Student: The target is a GCN5-related N-acetyltransferase from Actinomycetes: MADRARLLSRYRELVLDELPRQARAEGWVVTADHCFGRIVLDHAVQARWYDVLDRRRSPAFAQLDDDRLAAAVALAERIAAEGDPLLRELDAQSLAWRGKRAGGRARPA

The starting design is a 79-residue minibinder: NNEELKITPSMEKFVKKNFKKVVKKLGKEKIFDKSMKLFKKNPELKWIVYNYLAQDDFDIKKEGKIVLKIVEEELKKAQ

Here is the predicted structure of the unmutated complex.
């Protein structure tokens, strides 16, 4: 059984601090904490996350049930271990759920 | 409310910078200082504002109005 408090803490360590710091040091495709939040949350809910979670409730990651939160943390740990190649794939999928292409160009409506 | 609500220095900087853009664009600059003071006392509100500002598809003209309404309602409650 996963300890929810530890998972919440681990999510914050990875997404808000460790991953952005590592990304800047190594020159990954995204480097800002809000980009990692987007990617990890989108994958946790398999969609644009604010179609499933509520932007008017804070914080978004605390709205995940235990299973989805554990998956989010596991994905963030995989990103830390595998680096930019995995991150590029995850970023592209996150943007695709939002109607965009990786590399910063929005798709036509 | 404590551990999960904590705001990093990077998030503080991001919210300040991007909320300032919203108030400037929508002609509400006069509430900026009050809003920053409120965010220090109300981390839940700060997270809500972050949730909106942090999205890659945030639209200042449309969604900036939503953010301002949320913040202004909370400013009224704080009085």
């Amino acid at each position: 059984m996963a300890d929810r408090a530890r998972l919440l803490s681990r999510y914050r360590e990875l997404v808000l601090d460790e991953l952005p710091r590592q990304a800047r040091a190594e020159g990954w495709v995204v480097t800002a904490d809000h980009c990692f939040g987007r990617i990890v949350l989108d994958h946790a809910v398999q969609a644009r996350w604010y179609d499933v979670l509520d932007r008017r409730r804070s914080p978004a990651f605390a709205q995940l049930d235990d299973d989805r939160l554990a998956a989010a943390v596991a994905l963030a740990e995989r990103i830390a271990a595998e680096g930019d190649p995995l991150l590029r794939e995850l970023d592209a999928q996150s943007l695709a759920w939002r109607g965009k292409r990786a590399g910063g160009r929005a798709r036509p409506a | 409310n404590n551990e999960e609500l904590k705001i990093t220095p990077s998030m503080e900087k991001f919210v300040k910078k991007n909320f300032k853009k919203v108030v400037k664009k929508l002609g509400k600059e006069k509430i900026f200082d009050k809003s920053m003071k409120l965010f220090k006392k109300n981390p839940e509100l700060k997270w809500i504002v972050y949730n909106y500002l942090a999205q890659d598809d945030f639209d200042i003209k449309k969604e900036g109005k939503i953010v301002l309404k949320i913040v202004e309602e909370e400013l009224k409650k704080a009085q």

Where do they meet?

Tutor: The target offers a nonpolar patch around Leu8, Leu16, Pro59 and Phe61, the rings of His34, Trp49 and Tyr50, and many basic residues, including Arg48, Arg55, Arg56, Arg98 and Lys100. The binder mainly uses its opening loop, helices 1 and 3, and the loop after helix 3. All structures and binding outcomes here are computed, with nothing measured.

Student: The first trial pairs Phe14→Met in helix 1 with Ala54→Met in helix 3. Both original residues rest against target His34. What happens?

Tutor: Predicted binding is weaker. Met54 touches His34 and hydrogen-bonds to it through its backbone, but Met14 finds no lasting partner. Losing the aromatic ring may be the cost, though this trial cannot separate the mutations.

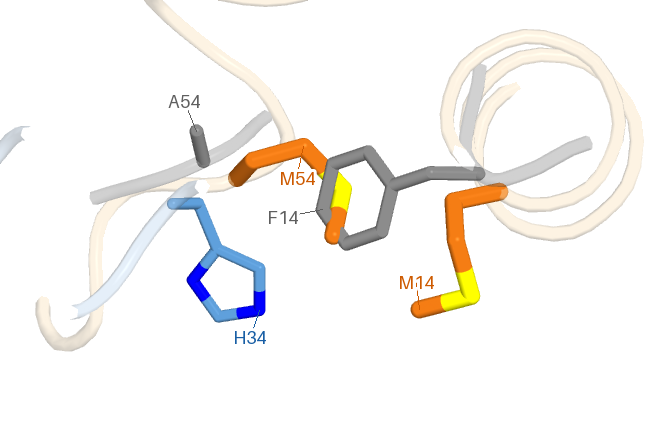
Phe14→Met and Ala54→Met beside target His34, with old side chains gray, new ones orange and target residues blue. The close-ups each come from a single predicted structure, whose polar contacts are dashed; only those that persist from model to model count as bonds in the text.

Student: Binder Tyr52, in helix 3, lies against target Arg55 and Arg56 and hydrogen-bonds to the latter. What about Tyr52→Gln?

Tutor: It brings a large predicted loss. The binder can no longer be placed reliably, so its contacts are unknown. A broad ring probably supports arginine side chains better than a flexible amide does.

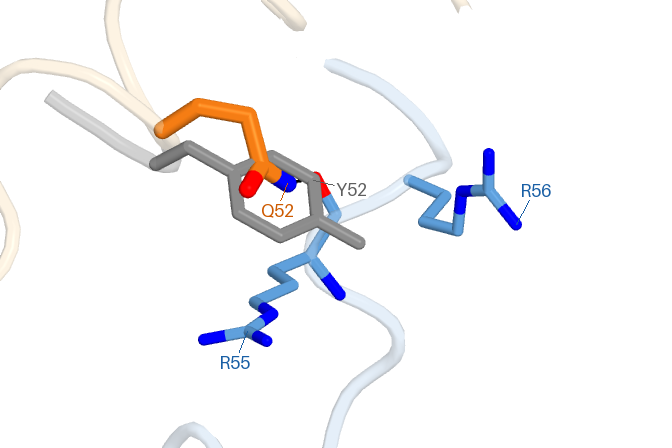
Tyr52→Gln with target Arg55 and Arg56.

Student: Asp57→Pro changes a loop residue that forms a salt bridge with target Arg48 and both touches and hydrogen-bonds to target Tyr50. How does it fare?

Tutor: The predicted effect is negative. Proline only grazes target Lys100, and binder Gln55 and Asp56 lose their side-chain bonds to target Arg98, though they make other hydrogen bonds. Removing the charge while stiffening the loop plausibly disturbs the whole cluster.

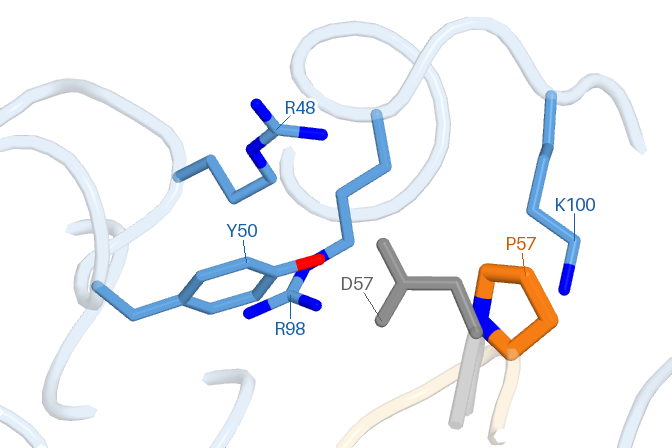
Asp57→Pro with target Arg48, Tyr50, Arg98 and Lys100.

Student: Next come Glu4→Tyr and Ala54→Gly. In the opening loop, Glu4 touches target Leu8 and makes a backbone hydrogen bond to target Arg12, while Ala54 meets target His34.

Tutor: Predicted binding is stronger, making this the best design so far, and both mutations carry forward. Tyr4 keeps the old contacts and adds target Pro59, Phe61 and Ala62. Gly54 gains a backbone hydrogen bond to His34, while binder Glu3 and Glu44 lose theirs to the target. The ring seems well suited to that nonpolar patch, but either mutation could contribute.

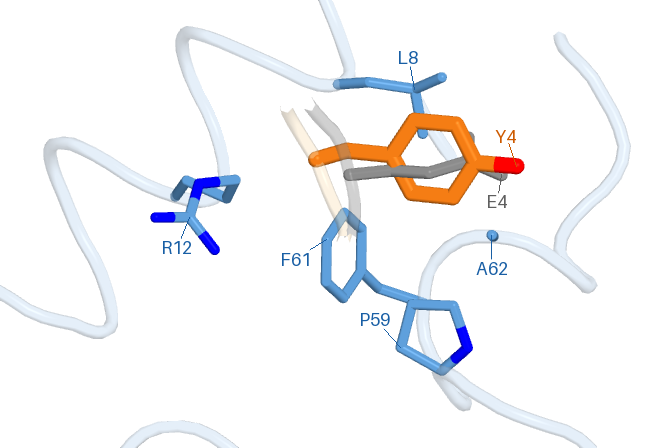
Glu4→Tyr with target Leu8, Arg12, Pro59, Phe61 and Ala62.

Student: On that design, what do Gln55→Val and Ile70→Gln do? Loop residue Gln55 nestles against target Trp49 and Tyr50 and hydrogen-bonds to target Trp49 and Arg98. Ile70, in helix 4, touches target Arg56.

Tutor: The pair is far inferior by the score and yields no trustworthy arrangement of the complex. Valine lacks glutamine's reach and side-chain hydrogen bonds, a likely cause, although Gln70 may share the blame.

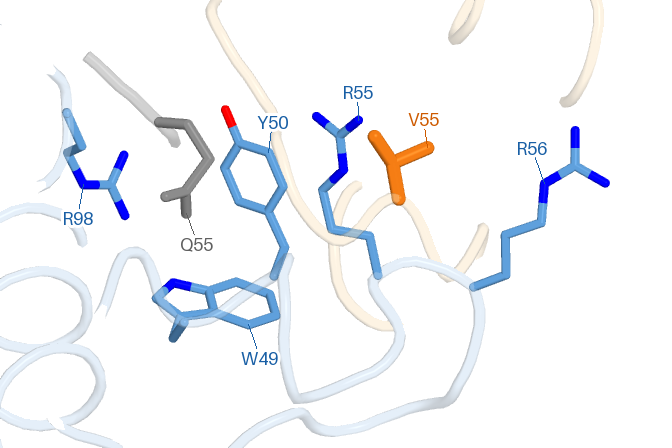
Gln55→Val, laid onto the earlier design's pose, with target Trp49, Tyr50 and Arg98.

Student: Binder Glu44, in helix 3, now only brushes target Ser58. What follows from Glu44→Asn?

Tutor: Predicted binding is essentially unchanged, so Glu44 stays. Asn44 does hydrogen-bond to Ser58, but that may merely replace a bond to water.

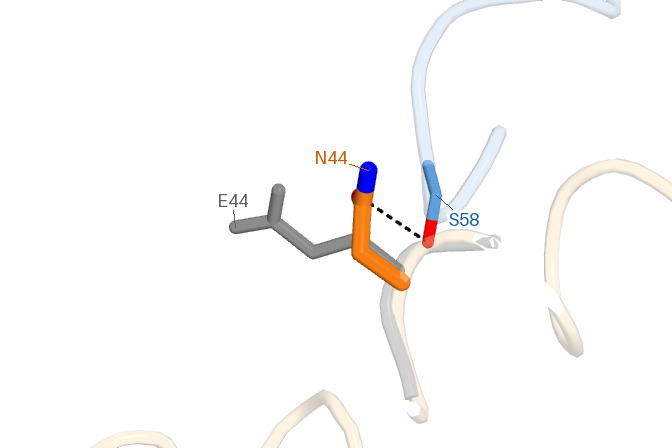
Glu44→Asn beside target Ser58.

Student: And Gln55→Glu, at the residue touching target Trp49, Tyr50 and Arg98?

Tutor: That is a predicted loss. Glu55 retains only target Tyr50, now with a hydrogen bond. Binder Asp57 gives up its bonds to target Arg48 and Tyr50 and pairs with Lys100. Another acid beside binder Asp56 and Asp57 may upset how the loop shares its partners.

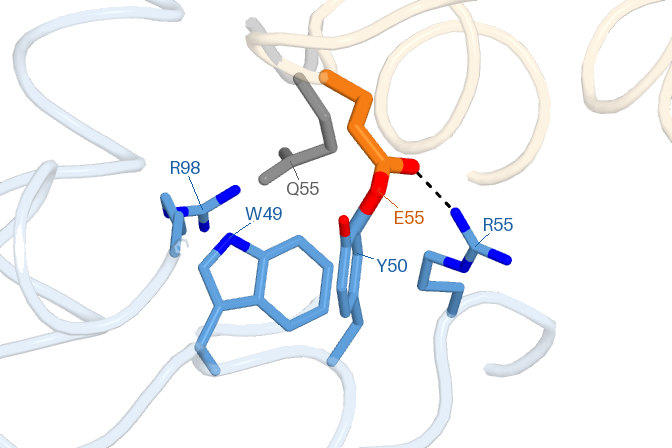
Gln55→Glu with target Trp49, Tyr50, Arg55 and Arg98.

Student: Phe14→His swaps the ring lying against target His34 for another. What is the result?

Tutor: Binding is predicted to be weaker. His14 still meets His34, but binder Thr8 leaves target Leu16, and Gln55 loses its hydrogen bonds. Perhaps a smaller, more polar ring seats the binder differently; the local contact doesn't explain it.

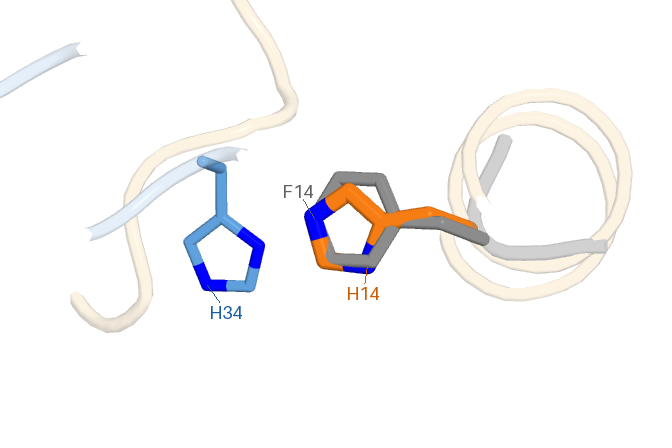
Phe14→His beside target His34.

Student: What about Lys62→Glu, at a helix 4 position with no persistent target contact?

Tutor: The predicted effect is neutral, and the mutation is not kept. Glu62 finds no partner either, and binder Asp56 stops leaning on target Lys100. Negative charge without a partner seems to offer little, even against this basic site.

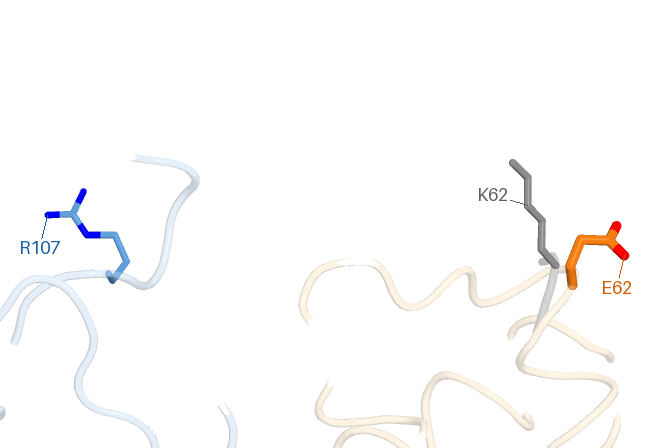
Lys62→Glu with target Arg107.

Student: Binder Ile48, in helix 3, sits against target Arg56. How does Ile48→Ser do?

Tutor: It gives a predicted gain and joins the best design so far. Ser48 still touches Arg56 and now hydrogen-bonds to its backbone. A small hydroxyl probably suits this polar target loop better than a branched hydrocarbon.

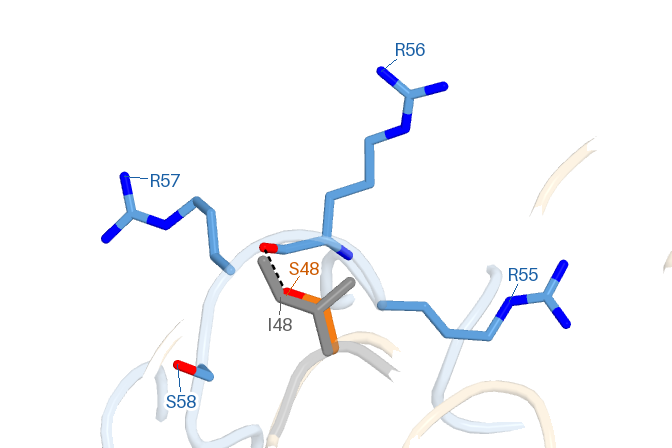
Ile48→Ser with target Arg55, Arg56, Arg57 and Ser58.

Student: The next trial combines Gln55→Val and Asp57→Tyr. Gln55 contacts target Trp49, Tyr50 and Arg98, while Asp57 holds target Tyr50 and now forms salt bridges with both Arg48 and Arg98.

Tutor: Predicted binding is much weaker, and the binder's placement is too uncertain to read contacts from. Losing both the amide and the charge probably dismantles the loop's polar network. Both trials containing Val55 fare badly, but neither isolates it.

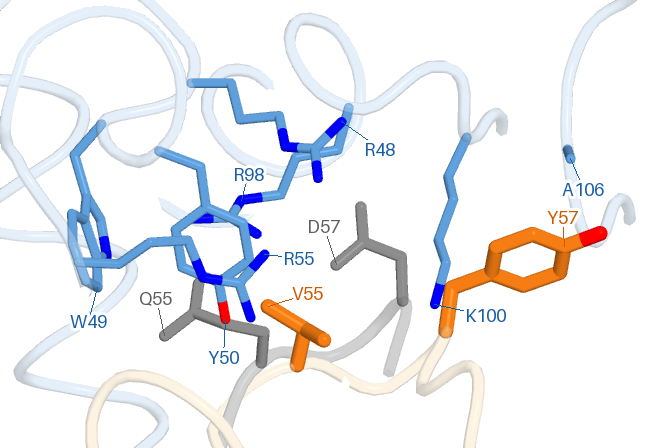
Gln55→Val and Asp57→Tyr with target Arg48, Trp49, Tyr50, Arg98 and Lys100.

Student: What of Tyr4→Glu with Phe14→Met? Tyr4 covers target Leu8, Pro59, Phe61 and Ala62, and Phe14 meets target His34.

Tutor: The predicted effect is strongly negative. Glu4 only skims the patch, Met14 still reaches His34, and binder Asp56 loses touch with target Arg38. Uncovering the nonpolar surface is a plausible cause, though methionine may add to the damage.

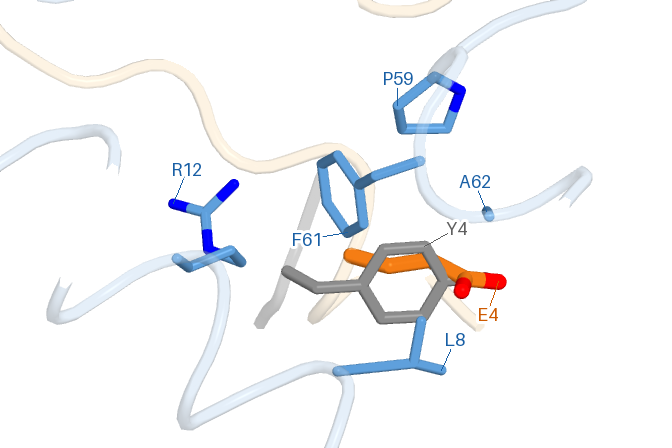
Tyr4→Glu with target Leu8, Arg12, Pro59, Phe61 and Ala62.

Student: Gln55→Glu comes up again, now with Ser48 in the binder. The glutamine still engages target Trp49, Tyr50 and Arg98. How does it compare?

Tutor: It is inferior by the score to the best design so far. This time Glu55 keeps both rings and forms a salt bridge with Arg98, but binder Asp56 loses its own bridge to that arginine. The acids may be competing, so a new salt bridge need not be a net benefit.

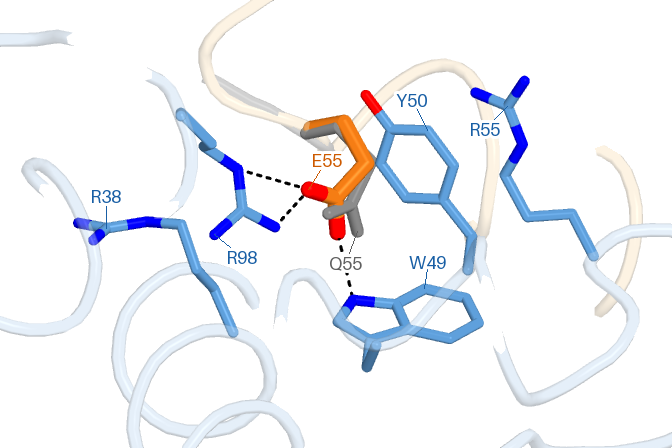
Gln55→Glu with target Arg38, Trp49, Tyr50 and Arg98.

Student: Binder Tyr52 now rests on target Arg55 alone. What does Tyr52→Glu do?

Tutor: The predicted loss is large. Glu52 stays against Arg55 and forms a salt bridge with it, but neighbouring contacts rearrange: binder Asn51 stops resting on Arg55, and Gln55 loses its hydrogen bond to target Trp49. Charge pairing apparently cannot replace the ring's shape.

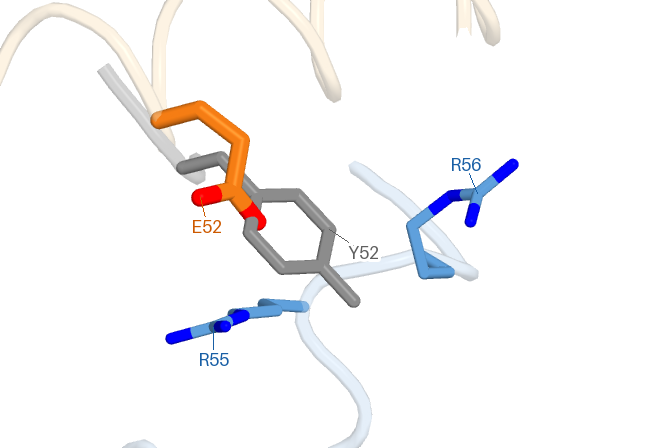
Tyr52→Glu with target Arg55 and Arg56.

Student: And Tyr52→Gln in this design, replacing the same ring against target Arg55?

Tutor: Predicted binding is far weaker. Gln52 touches Arg55, yet binder Asn51 again slips off that side chain, and Gln55 parts from target Trp49. With charged and neutral replacements both faring poorly, the ring probably helps position its neighbours.

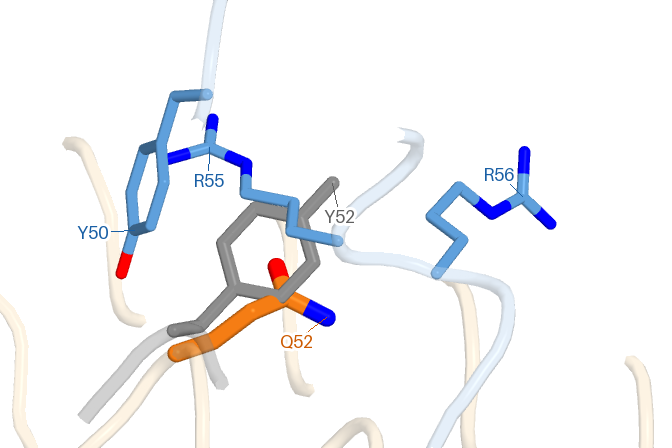
Tyr52→Gln with target Tyr50, Arg55 and Arg56.

Student: Binder Asn51, in helix 3, lies against target Trp49 and Arg55 and hydrogen-bonds to the Arg55 backbone. What about Asn51→Asp?

Tutor: It is superior by the score and is kept. Asp51 still touches both residues but now hydrogen-bonds to target Ser58 and the backbone of Ala60. Binder Ser48 bonds to the Arg55 backbone and eases off target Arg56, while Asp57 loses its bridge to target Arg98. A short carboxylate likely suits the hydroxyl and backbone donors of this arginine-rich loop.

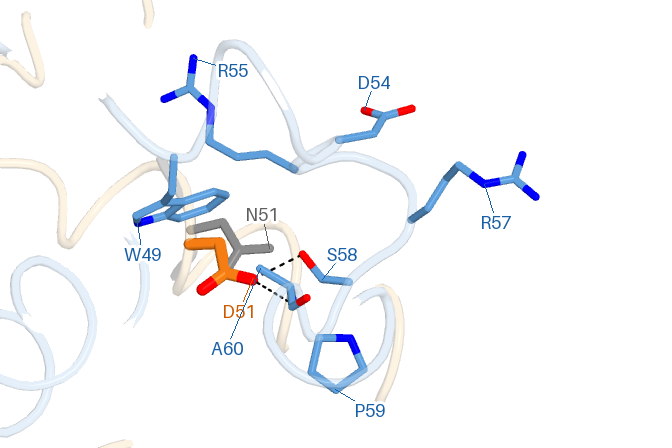
Asn51→Asp with target Trp49, Arg55, Ser58 and Ala60.

Student: Which design is best overall?

Tutor: The one carrying Glu4→Tyr, Ile48→Ser, Asn51→Asp and Ala54→Gly. Its predicted binding is far stronger than the starting design's, and its interface is modelled with confidence. Its sequence is: NNEYLKITPSMEKFVKKNFKKVVKKLGKEKIFDKSMKLFKKNPELKWSVYDYLGQDDFDIKKEGKIVLKIVEEELKKAQ

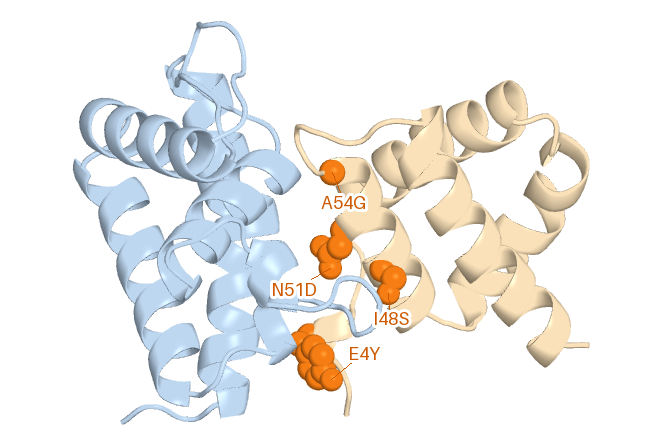
The final complex, with the target pale blue, the binder pale orange and side chains that differ from the start as orange spheres.

Student: So what does this target want from a binder?

Tutor: The predictions favor aromatic rings at binder position 4, over the nonpolar patch, at 14, against target His34, and especially at 52, against target Arg55. They favor short polar residues, Ser48 and Asp51, that bond to the backbone of the target loop and its adjoining helix. Gly54 fits beside His34, though its own contribution is unresolved. Binder Trp47 and Tyr50 also sit in the interface but are never varied.

In the binder loop after helix 3, they favor neutral Gln55 against target Trp49 and Tyr50, followed by Asp56 and Asp57 pairing with target Arg98, Lys100 and Arg48. They argue against trading the rings for smaller polar groups, putting proline at 57, or crowding in another acid at 55. Added negative charge appears to help only where it has partners of its own and preserves the fit.